Stepwise substitutions in a nanobody against an HTH cro/C1-type domain-containing protein from Proteus

The target is an HTH cro/C1-type domain-containing protein from Proteus; the sequence shown may be one domain of it.

Target sequence: MKNKKKKIDIKIGHFIRQRRLVLGLNGKDLAEKLNLSQQQISRYERGECSFSFYTLILFLKALDEDINNYIKCFDFESYLNN

Starting nanobody, numbered sequentially along the chain shown: QVQLAETGGGLVQPGGARTLSCAASESNIKILFMGWYRQAPGKPRELVAEITDAGDTNYGDSLKGRFTISRDNAANTVNLQMNNLAPEDTALYYCNAEIELPGGDQDYWGQGTQVTVSS

Modelled complex:
């Protein structure tokens, strides 16, 4: 259970970072949008912090992503059924 | 100041292979992420592949297993093996790294290396 949750946090964090970089935002830019520190952004992006649903929605809004694009970028069914 | 040096770009025939390399200029730094993004003319920049210092990899959706990223932490170098190249892989490929610094982690980009797959 612990390893599955860690893997999900890593995949979510990597998606967040990938979208940030595609948008040309640095960690400070995203931190300011979310009222977080740059270090907290990095910890989320590395999967060292778990995303609450609320926190995830805030990240997606800051990155101008809808949840459907997020779902399409991850095979949650395969990951969860494992 | 950390600089990222890309090598390996150039002209390739369809179906061909190439290896891109990127090396960081400093040896006493901790690089959290290292990898590659690409941008074709008129298209947005997209993830190709990235790898963490722990070996966790992430690949762009369009690559279908044709590309493999590897990393040498001791040399602060990342390599991208590209196989079965097609004209749609033609792009400017940028090395990217996120480096741990006392004031906060920072993103760095290379100048880019052109890969052109002729039809």
């Amino acid at each position: 259970m612990k390893n599955k949750k860690k893997k999900i946090d890593i995949k979510i964090g990597h998606f967040i970072r990938q979208r940030r970089l595609v948008l040309g935002l640095n960690g400070k830019d995203l931190a300011e949008k979310l009222n977080l520190s740059q270090q907290q952004i990095s910890r989320y992006e590395r999967g060292e912090c778990s995303f609450s649903f609320y926190t995830l929605i805030l990240f997606l809004k800051a990155l101008d992503e809808d949840i459907n694009n997020y779902i399409k970028c991850f095979d949650f069914e395969s990951y969860l059924n494992n | 100041q950390v600089q990222l040096a890309e090598t390996g770009g150039g002209l390739v025939q369809p179906g061909g292979a190439r290896t891109l390399s990127c090396a960081a200029s400093e040896s006493n730094i901790k690089i959290l992420f290292m990898g590659w993004y690409r941008q074709a003319p008129g298209k947005p920049r997209e993830l190709v592949a990235e790898i963490t210092d722990a070996g966790d990899t992430n690949y762009g959706d369009s690559l279908k297993g044709r590309f493999t990223i590897s990393r040498d932490n001791a040399a602060n170098t990342v390599n991208l093996q590209m196989n079965n190249l097609a004209p749609e892989d033609t792009a400017l490929y940028y090395c990217n790294a996120e480096i741990e610094l006392p004031g906060g982690d920072q993103d760095y980009w290379g100048q880019g290396t052109q890969v052109t797959v002729s039809s």

The structures and the binding outcomes described here were all computed, and none was measured at the bench.

Step 1 combined three substitutions in the starting design, the first parent: E50I and D56A in CDR2, and D105N in CDR3. In the parent, E50 formed a salt bridge with R17 of the target, D56 packed against target I10, and D105 made a backbone H-bond to Q38 and a further H-bond to S42. The triple variant was predicted to bind worse, and the parent was kept. Its modelled complex was too uncertain for the new contacts to be read. A plausible reason is charge: E50I replaced an acid that faced an arginine with a neutral, greasy side chain. The three changes were not separated, so none can be blamed alone.

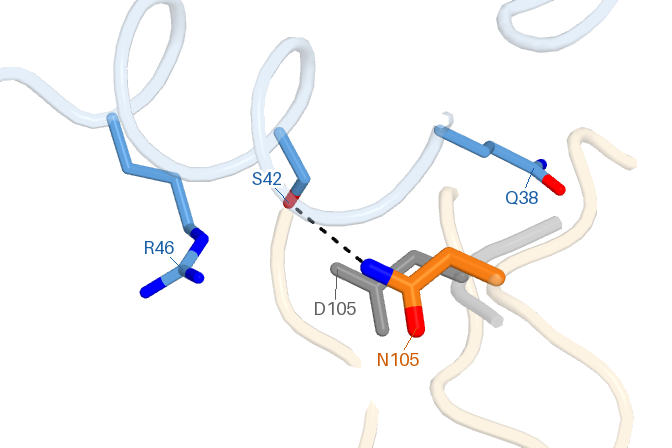
D105N in CDR3 near target residues Q38, S42 and R46, with the old side chain in gray, the new one in orange and the target's residues in blue. The close-ups each come from a single predicted structure, whose polar contacts are dashed; a bond that most other predictions lack is treated as absent in the text.

Step 2 returned to the same parent with E50N in CDR2 and E98K and D107Y in CDR3. All three parent residues were acids that bridged to target arginines: E50 to R17, and both E98 and D107 to R17 and R20. E98 also H-bonded to S42 but lay close to E45, a like charge, while D107 packed on L21. This variant scored far below the parent in the prediction and was not carried forward. No dependable new contacts emerged from the model. The likely reason is electrostatic: three negative charges were lost, and K98 put a positive one in a region rich in arginine.

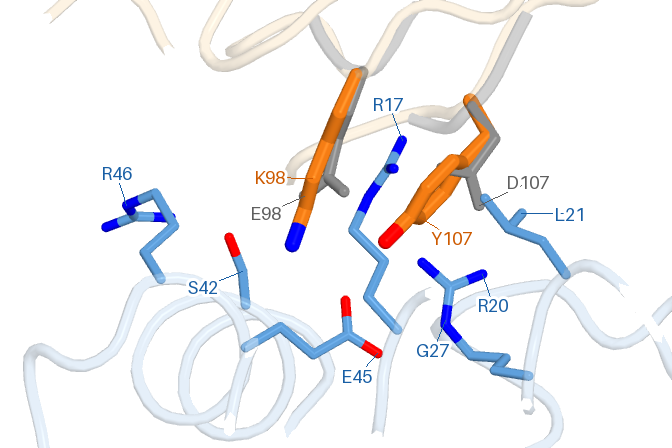
E98K and D107Y, laid onto the earlier design's pose, near target residues R17, R20, L21, S42, E45 and R46.

Step 3 tested E98Y, D105E and D107E, all in CDR3. The last two kept the negative charge and lengthened the side chain; the first exchanged an acid for an aromatic ring. The parent's E98 and D107 bridged to R17 and R20 of the target, and D105 bonded to Q38 and S42. The combination came out behind in the prediction, leaving the parent in place. The new side chains could not be placed reliably. Glutamate is longer than aspartate, so the acids at 105 and 107 may have fitted less well despite their retained charge, but the contacts cannot confirm this.

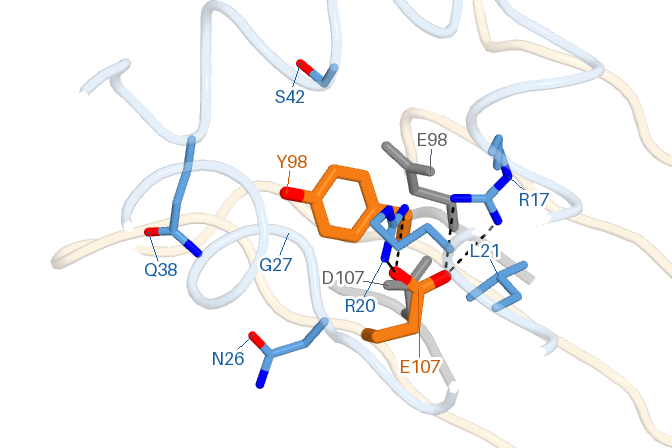
E98Y and D107E in CDR3 near target residues R17, R20, L21, Q38 and S42.

Step 4 kept D107E and joined it to E98H and Q106H. In the parent, Q106 made only slight contact with target Q38, whereas E98 and D107 held the salt bridges to R17 and R20. This variant too was predicted to bind worse than the parent, which stayed unchanged. Its interface was again unresolved. The loss of the acid at 98, opposite two arginines, may have contributed, as may the longer acid at 107; the step cannot tell them apart.

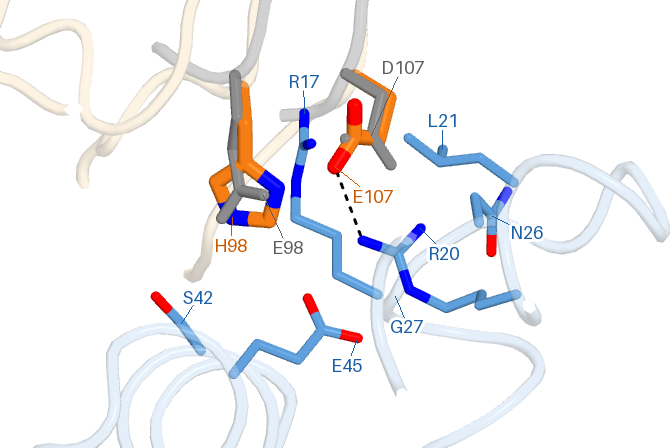
E98H and D107E in CDR3 near target residues R17, R20, L21, S42 and E45.

Step 5 was a single substitution, N58G in CDR2. N58 packed against H14 of the target, and glycine removed its side chain altogether. The prediction put the variant about level with the parent, which was retained. G58 kept only a trace of contact with H14. The packing from N58 therefore appears to have contributed little to the predicted binding.

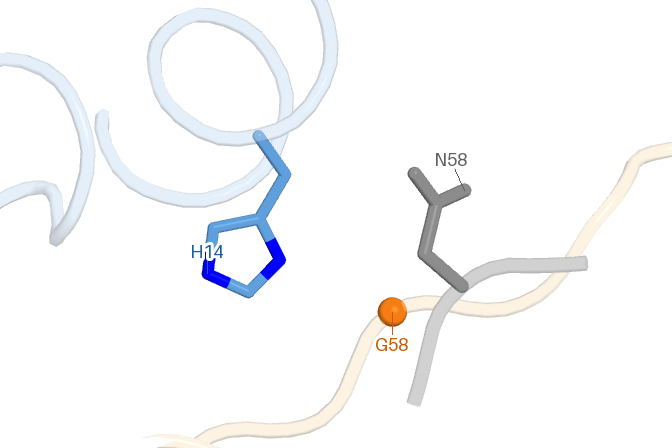
N58G in CDR2 near target residue H14.

Step 6 combined L32Q and F33T in CDR1 with D107S in CDR3. In the parent, L32 packed on target R46, F33 packed on H14, R17, E45 and R46, and D107 bridged to R17 and R20. The outcome was close to a tie, and the parent was not replaced. Q32 still packed on R46, T33 had only a slight contact with R17, and S107 H-bonded to R20. Elsewhere, E50 lost its salt bridge with R17, N96 its H-bond to R17 and D56 its packing on I10, while D105 gained a salt bridge with R17 and a backbone H-bond to S42, and E98 packed on R17. The new acid contact at R17 may have offset part of what was lost.

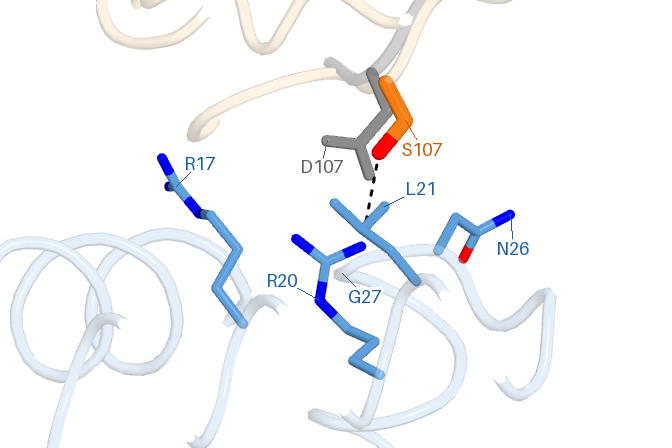
D107S in CDR3 near target residues R17, R20 and L21.

Step 7 was T52G in CDR2. T52 sat at the margin of the interface, in slight contact with target H14. Predicted binding was essentially unchanged, and the parent was kept. G52 touched H14 no more than T52 had, which fits a position where the side chain has little to do.

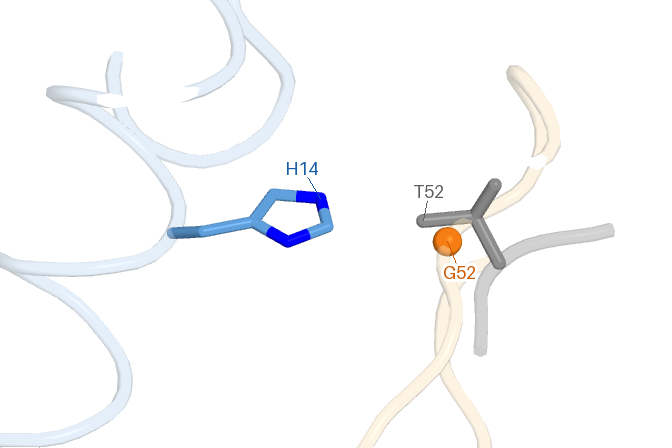
T52G in CDR2 near target residue H14.

Step 8 was F33L in CDR1, made alone. The phenylalanine packed across H14, R17, E45 and R46 of the target; leucine is also hydrophobic but has no aromatic ring. The variant scored below the parent in the prediction and was set aside. Its pose was too uncertain to show what L33 touched. Losing the ring may have hurt, though this cannot be the whole account, because T33, also without a ring, had come out level alongside two other substitutions in step 6.

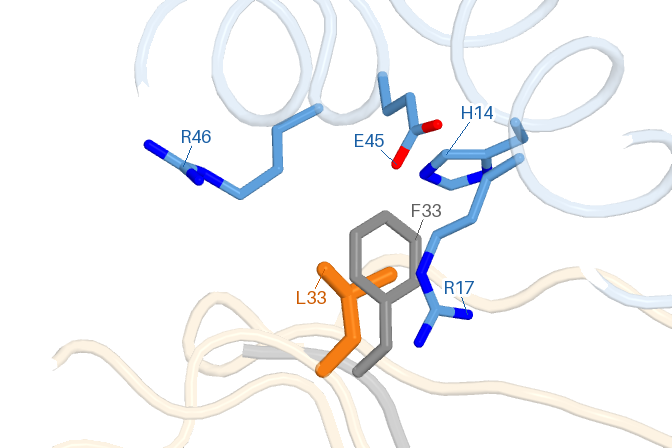
F33L in CDR1 near target residues H14, R17, E45 and R46.

Step 9 placed F33S in CDR1 together with E98Y and D105S in CDR3. The parent contacts at stake were the packing of F33 on H14, R17, E45 and R46, the salt bridges of E98 to R17 and R20, and the bonds of D105 to Q38 and S42. No clear difference from the parent was predicted, so the parent remained. S33 H-bonded to target R17, Y98 packed on R17 and H-bonded to E45, and S105 bonded to S42 through its backbone and to S42 and R46 through its side chain. L47 lost its packing on Q18, and D56 its packing on I10. The new polar contacts may have compensated for the lost salt bridges and packing.

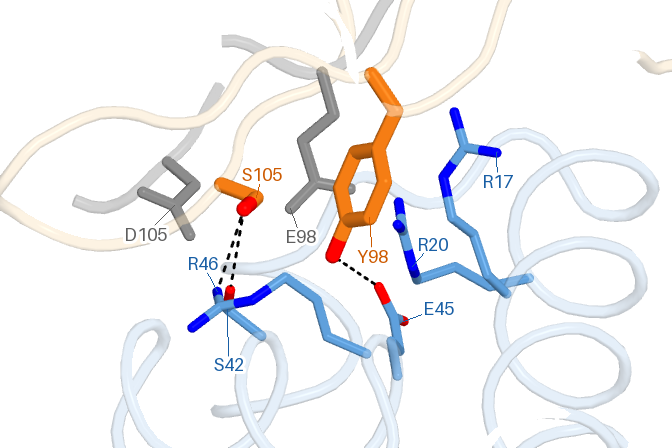
E98Y and D105S in CDR3 near target residues R17, R20, S42, E45 and R46.

Step 10 was F33M, again a lone change at the CDR1 residue that packed on target H14, R17, E45 and R46. Methionine is hydrophobic and flexible, without a ring. It came out behind the parent in the prediction and was not adopted. No trustworthy contacts for M33 were available. The result resembles that of F33L and suggests that greasiness alone does not replace phenylalanine here.

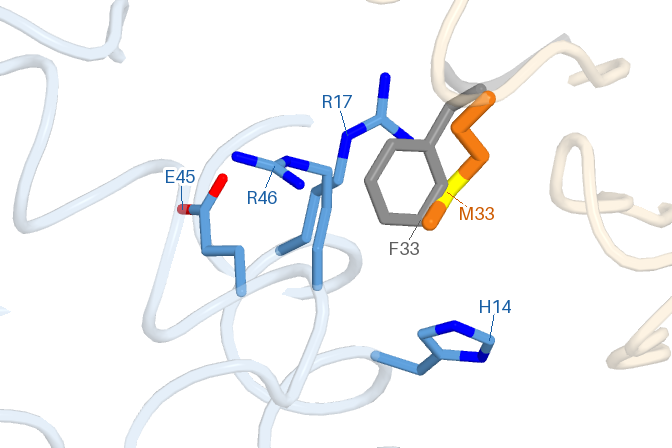
F33M in CDR1 near target residues H14, R17, E45 and R46.

Step 11 was N96K in CDR3. N96 H-bonded to R17 of the target, and lysine brought a positive charge to that spot. The variant was predicted to bind worse, so the parent stood. The model did not settle on a reliable arrangement for K96. Repulsion between lysine and the nearby arginine is the simplest explanation.

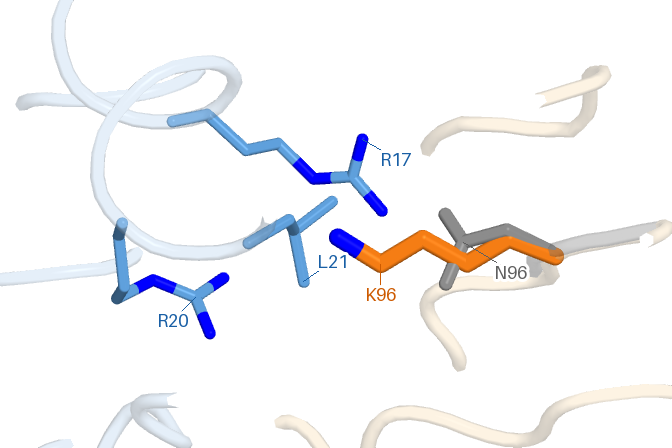
N96K in CDR3, laid onto the earlier design's pose, near target residues R17, R20 and L21.

Step 12 returned to position 96 with the opposite charge, N96E, alongside N58L in CDR2 and D105T in CDR3. The parent residues H-bonded to R17 (N96), packed on H14 (N58), and bonded to Q38 and S42 (D105). The prediction ranked the variant about equal to the parent, which was retained. E96 formed a salt bridge with target R17 and packed on L21, L58 still packed on H14, and T105 kept the backbone H-bond to Q38 but not the H-bond to S42. An acid suits R17 by charge, yet any gain from it may have been balanced by the loss at 105.

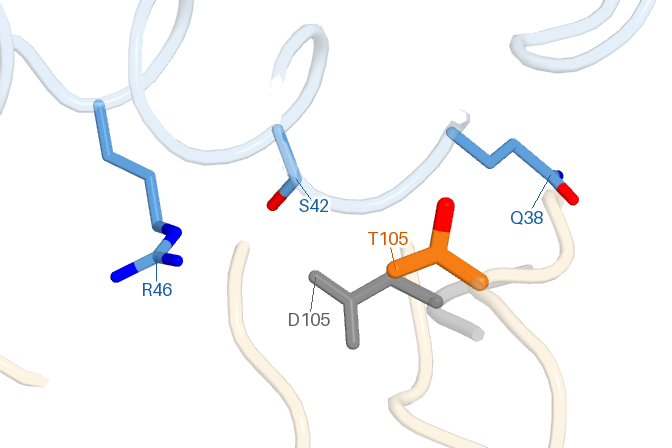
D105T in CDR3 near target residues Q38, S42 and R46.

Step 13 grouped E98N, P102S and D107Y, all in CDR3. P102 had no steady contact with the target, while E98 and D107 were both bridged to R17 and R20. The variant fell far below the parent in the prediction, and the parent was kept. Its contacts could not be read with any confidence. Removing two acids that faced the arginines probably weakened the charge match, although the share of each substitution is unknown.

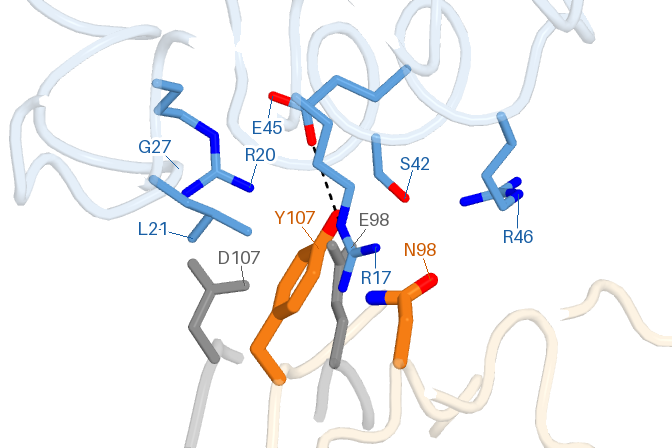
E98N and D107Y in CDR3 near target residues R17, R20, L21, S42, E45 and R46.

Step 14 combined L32Q in CDR1 with E98R and D107T in CDR3. L32 packed on target R46, and the two acids again supplied salt bridges to R17 and R20. Much worse binding than the parent's was predicted, and nothing was carried forward. The new interface was left undefined. R98 would have set a positive charge near the target's own arginines while T107 gave up a negative one, a likely source of repulsion.

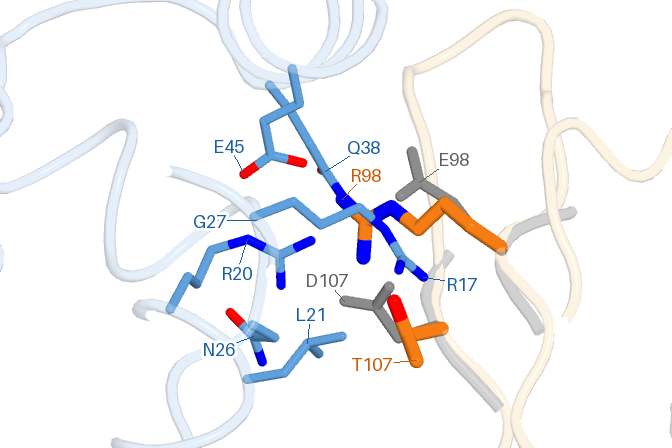
E98R and D107T in CDR3, laid onto the earlier design's pose, near target residues R17, R20, L21, Q38 and E45.

Step 15 was a single substitution in CDR1, L32Y. The leucine packed on R46 of the target; tyrosine is larger, aromatic and able to H-bond. The variant came out far ahead in the prediction and became the new parent, so Y32 was present in every later design. Y32 still packed on R46 and added an H-bond to H14. D56 lost its packing on I10, and E98 its H-bond to S42. Tyrosine probably suits this spot because it joins a broad ring to a polar group.

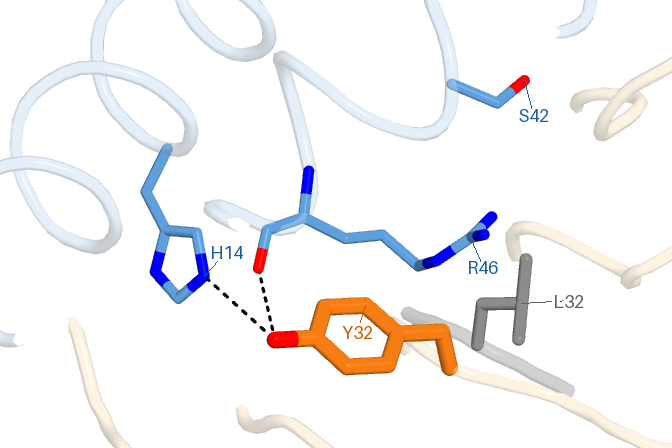
L32Y in CDR1 near target residues H14, S42 and R46.

Step 16 applied N58T in CDR2 to the Y32 parent, in which N58 H-bonded to target H14. Predicted binding was about the same, and the parent was not replaced. T58 turned from H14 to Q18, H-bonding to it and packing on it. One modest polar contact seems to have been traded for another.

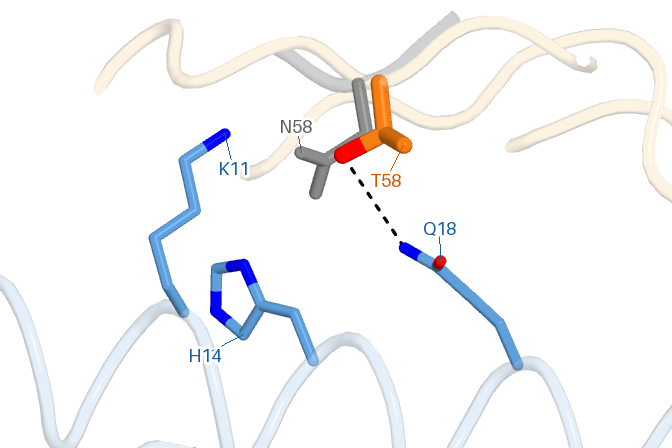
N58T in CDR2 near target residues K11, H14 and Q18.

Step 17 combined D56Y in CDR2 with E98N and G103D in CDR3. In the Y32 parent, D56 had only slight contact with I10 and H14 of the target, and G103 likewise with Q38 and Q39. E98 packed on R17 and bridged to R17 and R20, but lay close to the like charge of E45. The variant was predicted to bind better and became the parent, carrying all three substitutions forward. Y56 packed on I10 and H14, N98 had little more than a slight contact with R17, and D103 touched Q38 and Q39 no more than G103 had. E100 gained packing and a salt bridge on R46, while D105 lost its backbone H-bond to Q38. The broader tyrosine surface may have helped, but the three substitutions were never tested apart.

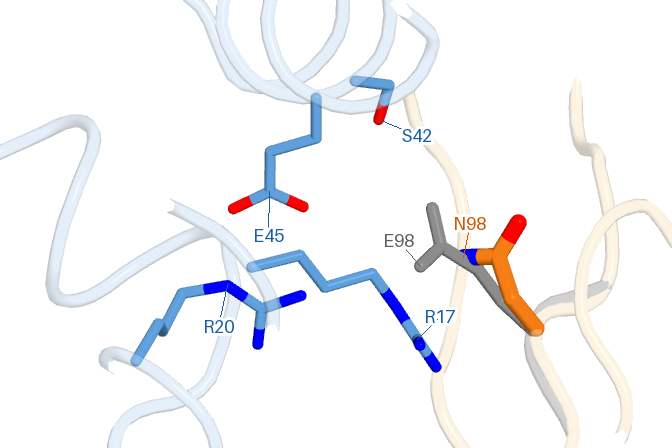
E98N in CDR3 near target residues R17, R20, S42 and E45.

Step 18 was F33E in CDR1. In the current parent, F33 packed on target H14 and R17, and glutamate replaced its ring with a negative charge. The variant scored below the parent in the prediction and was rejected. E33 formed a salt bridge with R17 and both packed on and H-bonded to H14, and N98 packed on R17, but E50 lost an H-bond to Q18. These contacts do not readily explain the result, since most of them look favorable.

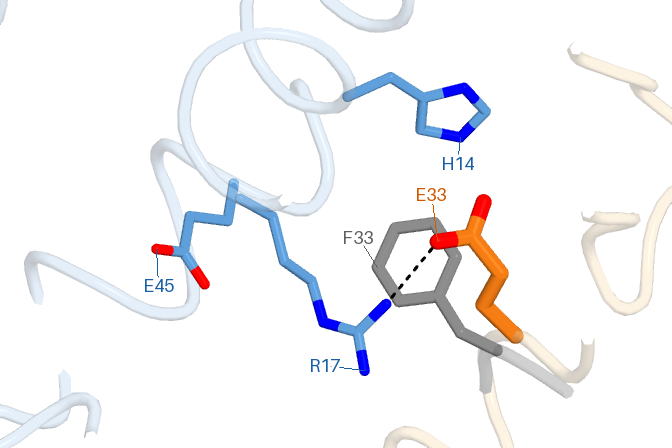
F33E in CDR1 near target residues H14, R17 and E45.

The best design overall was the product of step 17: the starting nanobody with L32Y, D56Y, E98N and G103D. It was predicted to bind far better than the starting design, with a confidently modelled interface.

Final nanobody: QVQLAETGGGLVQPGGARTLSCAASESNIKIYFMGWYRQAPGKPRELVAEITDAGYTNYGDSLKGRFTISRDNAANTVNLQMNNLAPEDTALYYCNANIELPDGDQDYWGQGTQVTVSS

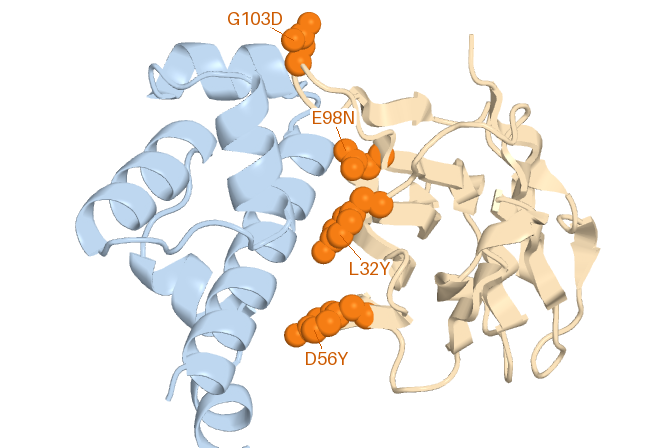
The whole final complex, with the target in pale blue, the binder in pale orange, and the side chains that differ from the start as orange spheres.

The predictions favor a binder that meets this helical, arginine-bearing surface with well-placed acids and aromatic rings. In the final model, E50 and D107 bridge to target R17, and D107 also to R20; E100 and D105 bridge to R46. Position 107 is best left as aspartate: its replacements by glutamate, tyrosine and threonine all accompanied losses, and serine only held level, though always with other changes present. E50 also merits keeping, but its two replacements were likewise tested only in company. D105 is more forgiving, since serine and threonine held level in combinations.

Aromatic side chains serve the rest of the surface. Tyrosine at 32, packing on R46, has the clearest support, because it was tested alone. Tyrosine at 56, over I10 and H14, is promising but unproven by itself. Phenylalanine is the favored choice at 33: leucine, methionine and glutamate each did worse alone, while serine and threonine were level only within combinations. The framework residues Y37 and W109, packing on L21, and L47, packing on Q18, complete the interface and were never varied.

Position 96 should stay neutral or acidic near R17, and lysine there is best avoided. Lysine and arginine at 98 also appeared only in variants that fell far behind, always beside a changed D107. An acid at 98 is not essential, as asparagine there was part of the best design. Positions 52 and 58 tolerate change and offer little predicted gain from the substitutions tried.